Designing a minibinder against a Streptomyces STAS domain protein

The target was a STAS domain-containing protein from Streptomyces, possibly a single domain of it.

Target sequence: MTLHPADAGLRIGITWQAPHSVVLALAGDLDYDTCDDLRYRITATLADHAQVTDLHLDCEGLEAVDSMGLAALLLAHRATTAREVRLHLDRRSPRLERLLSLTGTLEHLTGVRAEGDDRAAHPVPEA

The site had a largely nonpolar helical surface, including the target's M68, L70, A71, L74, L75, L99 and L102, along with S67, T103 and H108. Beside it lay Y32, the acidic D31, D33, D36 and D66, and the basic R39 and R78.

Starting binder sequence: NELERALRILREFARRNGIDNRHVSALELLLRIAIRAFAKTSKDSEDRRRYARELLEFLEESVRRYVRRRRRRR

Modelled complex:
Amino acid sequence: MTLHPADAGLRIGITWQAPHSVVLALAGDLDYDTCDDLRYRITATLADHAQVTDLHLDCEGLEAVDSMGLAALLLAHRATTAREVRLHLDRRSPRLERLLSLTGTLEHLTGVRAEGDDRAAHPVPEA
Amino acid sequence: NELERALRILREFARRNGIDNRHVSALELLLRIAIRAFAKTSKDSEDRRRYARELLEFLEESVRRYVRRRRRRR
């Protein structure tokens, strides 16, 4: 049974790029209130479609991502990796890109290293 | 070491705020990945300690915002 948290602030759409490549389109906030929604949707999608080899999170409509939301992305990566599914974070906003770079998690989540940014500055806001 | 201290502080803070164990485990994963990545770019243990403290403060602020929002919905 799908729980429908009307006030959760995250909508997740599903489409298919190809028979083995699914896209979850994220719109709204990914934070403590909504991180479970994403986790449950990923788990259900992979369970329902064993043929999937690539899971795309389309981040174009994603608004706020706090540290809890970032942790949820890391858990998503762990879950997909355990099933040999490649996780993709498509159309990341500049703010999300900066968060991933500053926390040193971009390479872990995507395999793409942020050139120079994680070396030159603290990824955490500081005075 | 700085990672172990940060994990203890996070767990205590999360417990005080009633954060589900699954979410605490996720935040611990974030701490491990971020602090280890920073350690690859800095050999100075005081820099690593400062980074870990500031990262922890960043995580705590996110939790405080969440707790404040839940109170306002009531």

The 74-residue binder faced the site mainly with helices 2 and 3. Each design was made from, and compared with, the best one so far, called the parent. All structures and binding outcomes here were predicted by a model, and none was measured.

Design 1. A26->D and S62->D together gave a large predicted gain. In helix 2, A26 had rested on the target's A71 and L75, whereas D26 reached M68 and L75. In helix 3, D62 kept the serine's packing on the target's D66 and S67 and its hydrogen bonds to S67, including the backbone. A carboxylate accepts hydrogen bonds well, which may have helped, but neither edit was tested alone. Both were carried forward.

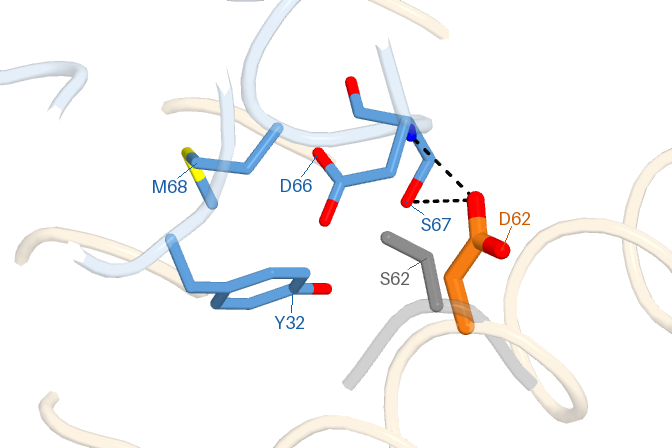
Binder edit S62->D beside target Y32, D66, S67 and M68, with the old side chain gray, the new one orange and target residues blue. In every panel, a dashed line is a polar contact in that particular model; the description keeps to bonds found in a majority of the models.

Design 2. With H23->W in helix 2, predicted binding was greatly reduced. Tryptophan lay against the target's Y32 and M68 as histidine had, but the binder's R69 lost its salt bridge to the target's D33. The larger ring may have nudged the binder out of position, and it was rejected.

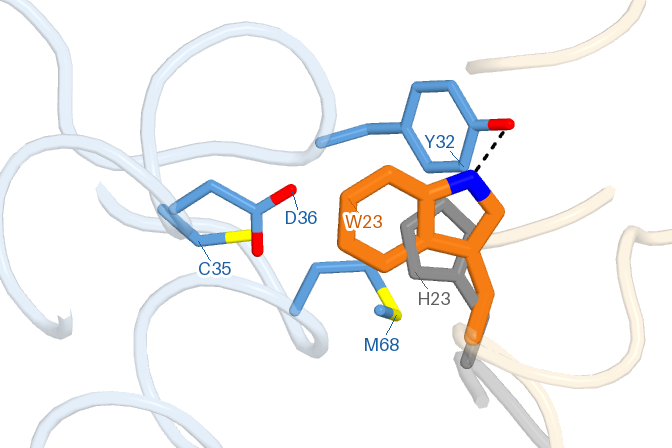
Binder edit H23->W with target Y32, C35, D36 and M68.

Design 3. R22->H and L55->T were predicted to be harmful as a pair. In helix 2, the salt bridge from R22 to the target's D36 became a hydrogen bond, although a like-charge approach to the target's R39 disappeared. In helix 3, threonine lost the leucine's light touch on the target's T103. Either loss could have mattered, and the parent stayed.

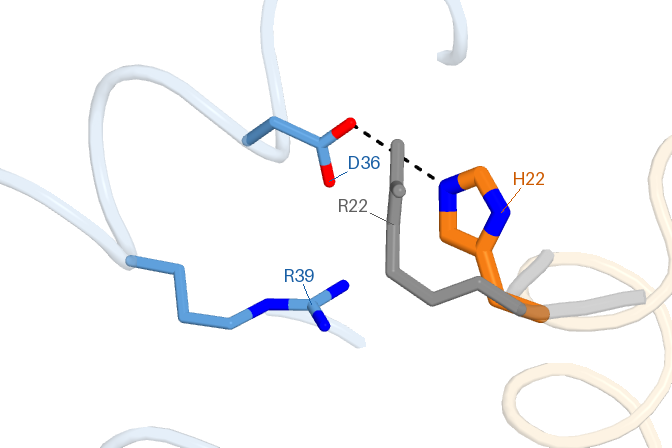
Binder edit R22->H with target D36 and R39.

Design 4. Predicted affinity fell sharply with Y66->K in helix 3. The tyrosine had packed against the target's Y32, and with lysine the model could not place the binder reliably. Despite the target's nearby acids, a flexible positive side chain apparently could not stand in for a ring. Y66 was retained.

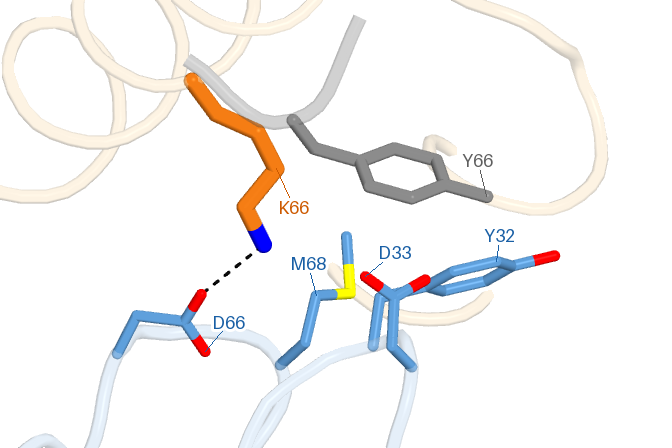
Binder edit Y66->K with target Y32, D33, D66 and M68.

Design 5. F58->A in helix 3 brought a large predicted loss. Phenylalanine had covered the target's S67 and L99, while alanine only grazed S67. Contacts gained elsewhere did not compensate, which suggested that this spot needed more nonpolar bulk than a methyl group. The edit was dropped.

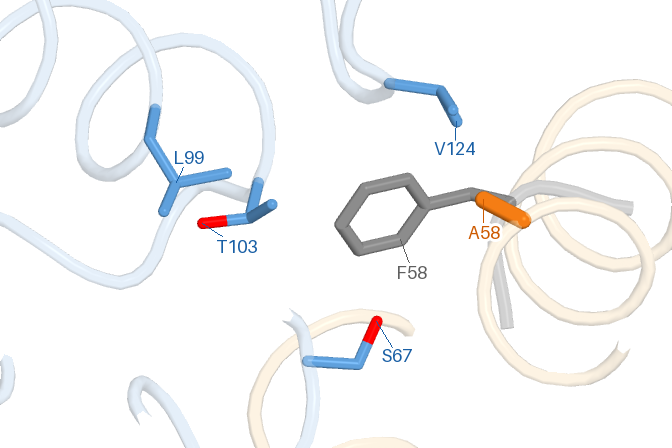
Binder edit F58->A with target S67, L99, T103 and V124.

Design 6. H23->V, L29->M and A34->F, all in helix 2, greatly reduced predicted binding. In the parent, H23 met the target's Y32 and M68, L29 lay over L74, L75 and R78, and A34 just reached T103 and T105. Phenylalanine may have crowded those threonines, but the new pose was too uncertain to assign blame. None of the edits was kept.

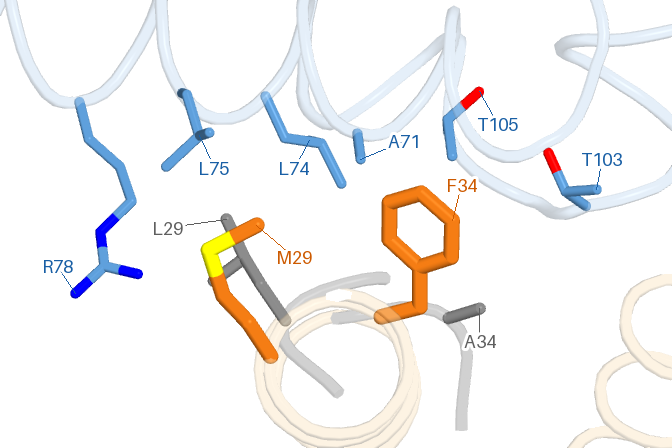
Binder edits A34->F and L29->M with target A71, L74, L75, R78, T103 and T105.

Design 7. H23->L with L27->W was predicted to be very harmful. L27, also in helix 2, had sat against the target's S67 and M68, and no dependable pose remained. Tryptophan may have been too large there, or the histidine's polar ring may have been missed. The parent stood.

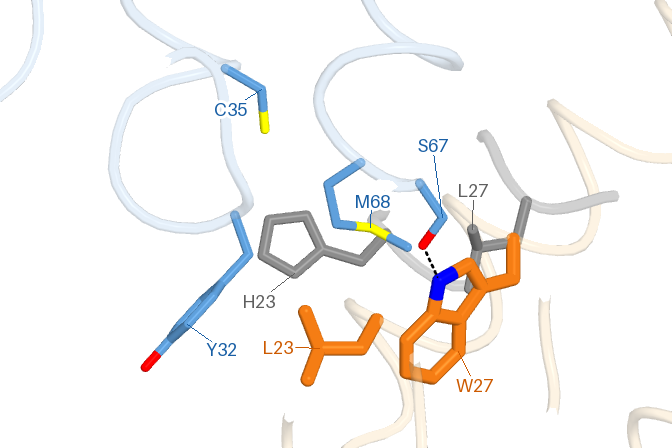
Binder edits L27->W and H23->L with target Y32, C35, S67 and M68.

Design 8. A large predicted loss followed D26->E, L29->K and F58->I. The edits lengthened the acid beside the target's M68 and L75, put a charge where leucine had covered L74 and L75, and removed the ring over L99. Any of these could have disturbed packing, but the binder's placement was unresolved. The set was discarded.

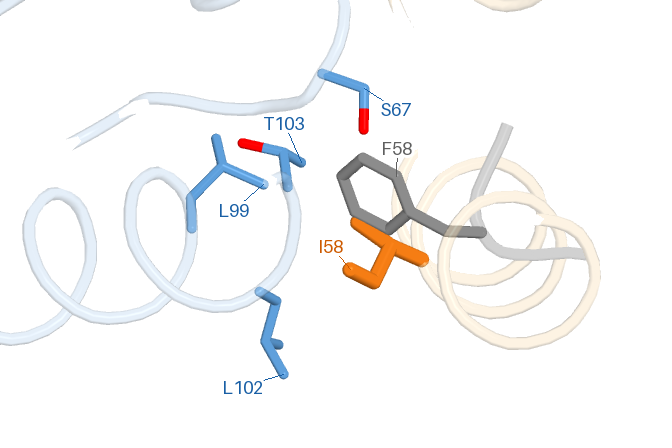
Binder edit F58->I with target S67, L99, L102 and T103.

Design 9. With D26->Y and F58->P, predicted affinity fell steeply. Tyrosine added bulk near the target's M68 and L75, while proline, which lacks a backbone NH, probably disrupted helix 3 opposite the target's L99. No trustworthy pose was available to separate these effects, and neither edit was adopted.

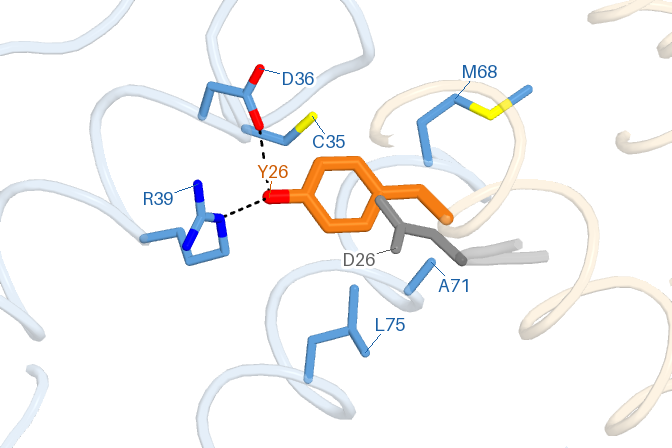
Binder edit D26->Y with target C35, D36, R39, M68, A71 and L75.

Design 10. Y66->H and V67->A in helix 3 reduced predicted binding greatly. Histidine still packed on the target's Y32, and binder position 67 had no stable target contact before or after. The binder's D26, F58 and R69 each lost a contact, hinting at a wider shift that the local contacts did not explain. The parent was kept.

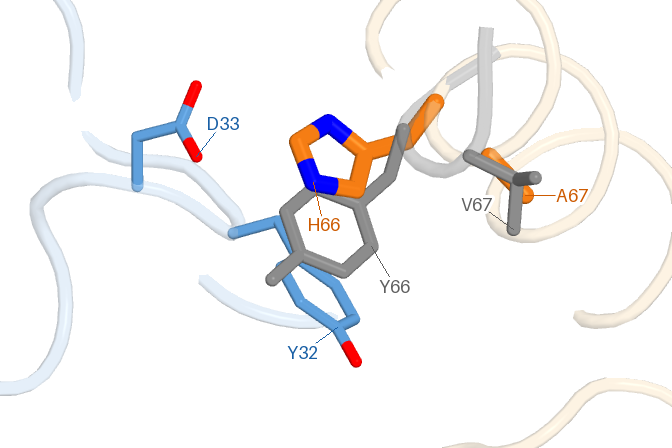
Binder edits Y66->H and V67->A with target Y32 and D33.

Design 11. L27->I and I33->F in helix 2 produced a large predicted loss. F33 added the target's T105 to the isoleucine's contacts with L74 and H108, while I27 held M68 but let go of S67. The binder's D26 also left the target's L75. The altered side-chain shapes may have reseated the helix, and both edits were rejected.

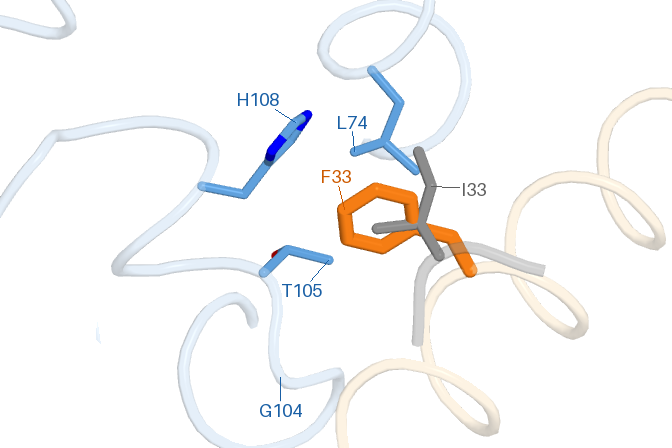
Binder edit I33->F with target L74, G104, T105 and H108.

Design 12. Predicted binding was improved by L29->Y with F58->M. Y29 kept the target's L74 and R78 but gave up L75. M58 only brushed the target's S67, L99 and T103, while the binder's L59 regained S67. Tyrosine can lie well against arginine, and methionine offers flexible nonpolar bulk, but the contacts did not clearly explain the gain. This became the parent.

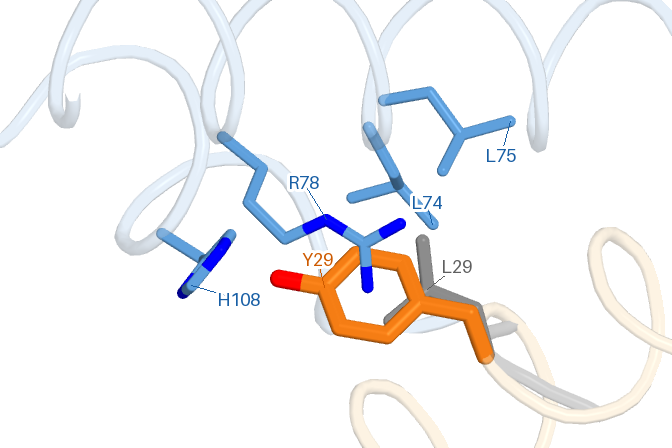
Binder edit L29->Y with target L74, L75, R78 and H108.

Design 13. Predicted affinity rose with V63->I in helix 3. Valine had made no lasting target contact, whereas isoleucine just reached the target's Y32. The extra carbon probably filled a little space beside that ring, and the edit was carried forward.

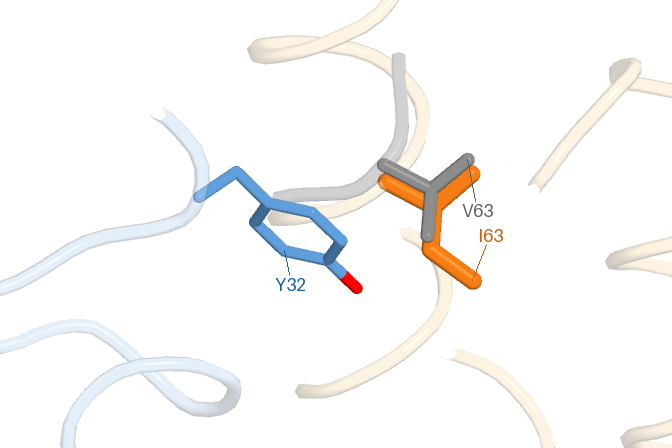
Binder edit V63->I with target Y32.

Design 14. Y66->H alone left predicted binding essentially unchanged. Histidine kept the tyrosine's packing on the target's Y32, though not on D33, so a smaller ring seemed sufficient. The loss in design 10 may therefore have come from V67->A or from its different parent. With no clear gain, Y66 stayed.

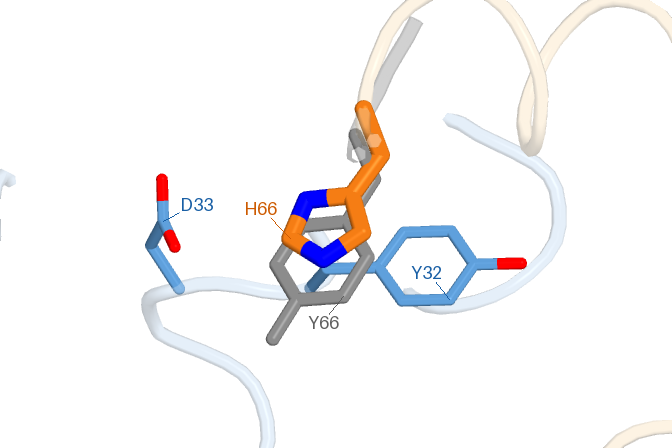
Binder edit Y66->H with target Y32 and D33.

Design 15. R22->S, Y29->S and L30->A in helix 2 were together predicted to be harmful. Position 22 had no stable contact either way. S29 lost the target's L74 and only skimmed L75 and R78, while A30 kept A71 and L74 but lost S67 and L70. Thinner cover over the nonpolar surface was the likely cause, and the parent remained.

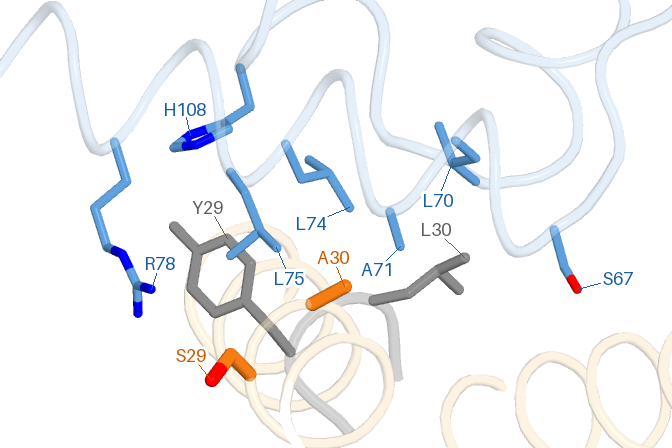
Binder edits L30->A and Y29->S with target S67, L70, A71, L74, L75, R78 and H108.

Design 16. A34->S, L59->V and R74->Q gave a predicted gain. Where alanine had lightly touched the target's T103, S34 hydrogen-bonded to its backbone. V59 in helix 3 kept the leucine's contact with the target's S67, and the binder's loop position 74 still had no steady partner. The binder's Y51 also gained a hydrogen bond to the backbone of the target's L102, and R22 regained its salt bridge to the target's D36. These polar contacts may explain the gain, though no edit was isolated. All three were kept.

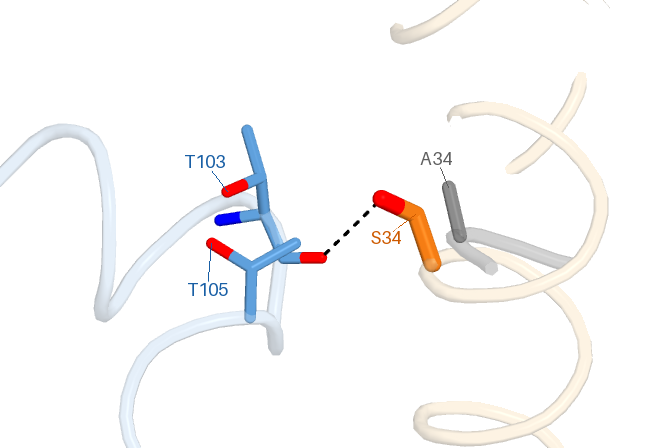
Binder edit A34->S with target T103 and T105.

Design 16 was the best overall, with a confidently modelled interface and predicted binding greatly improved over the start. It carried A26->D, L29->Y, A34->S, F58->M, L59->V, S62->D, V63->I and R74->Q.

Final binder sequence: NELERALRILREFARRNGIDNRHVSDLEYLLRISIRAFAKTSKDSEDRRRYARELLEMVEEDIRRYVRRRRRRQ

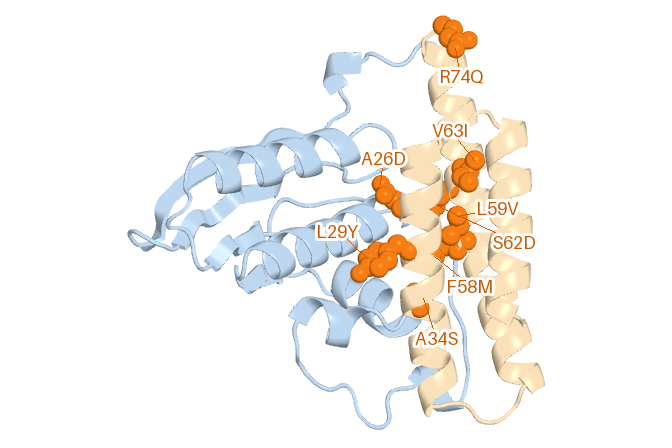
The final complex, with the target pale blue, the binder pale orange and side chains that differ from the start as orange spheres.

The predictions favored a binder that covered the target's S67, M68, L70, L74 and H108 with L27, L30 and I33, with a sizeable side chain such as tyrosine at 29 and phenylalanine or methionine at 58. The target's Y32 was best served by isoleucine at binder position 63 and a ring at 66, either tyrosine or histidine.

Around this core, the favored design placed polar groups against specific partners. Binder R22 and H23 engaged the target's D36, binder D26 paired with the target's R39, and binder R69 and R73 paired with the target's D33. Binder D62 hydrogen-bonded to the target's S67 despite the nearby D66, while binder S34 and Y51 reached the target's backbone at T103 and, for Y51, L102.

The clearest edits to avoid, by these predictions, were tryptophan at binder position 23, alanine at 58 and lysine at 66. Large aromatics at 26, 27, 33 or 34, proline at 58, and small side chains at 29 and 30 also fared poorly, but only in combinations, so their individual effects remained uncertain.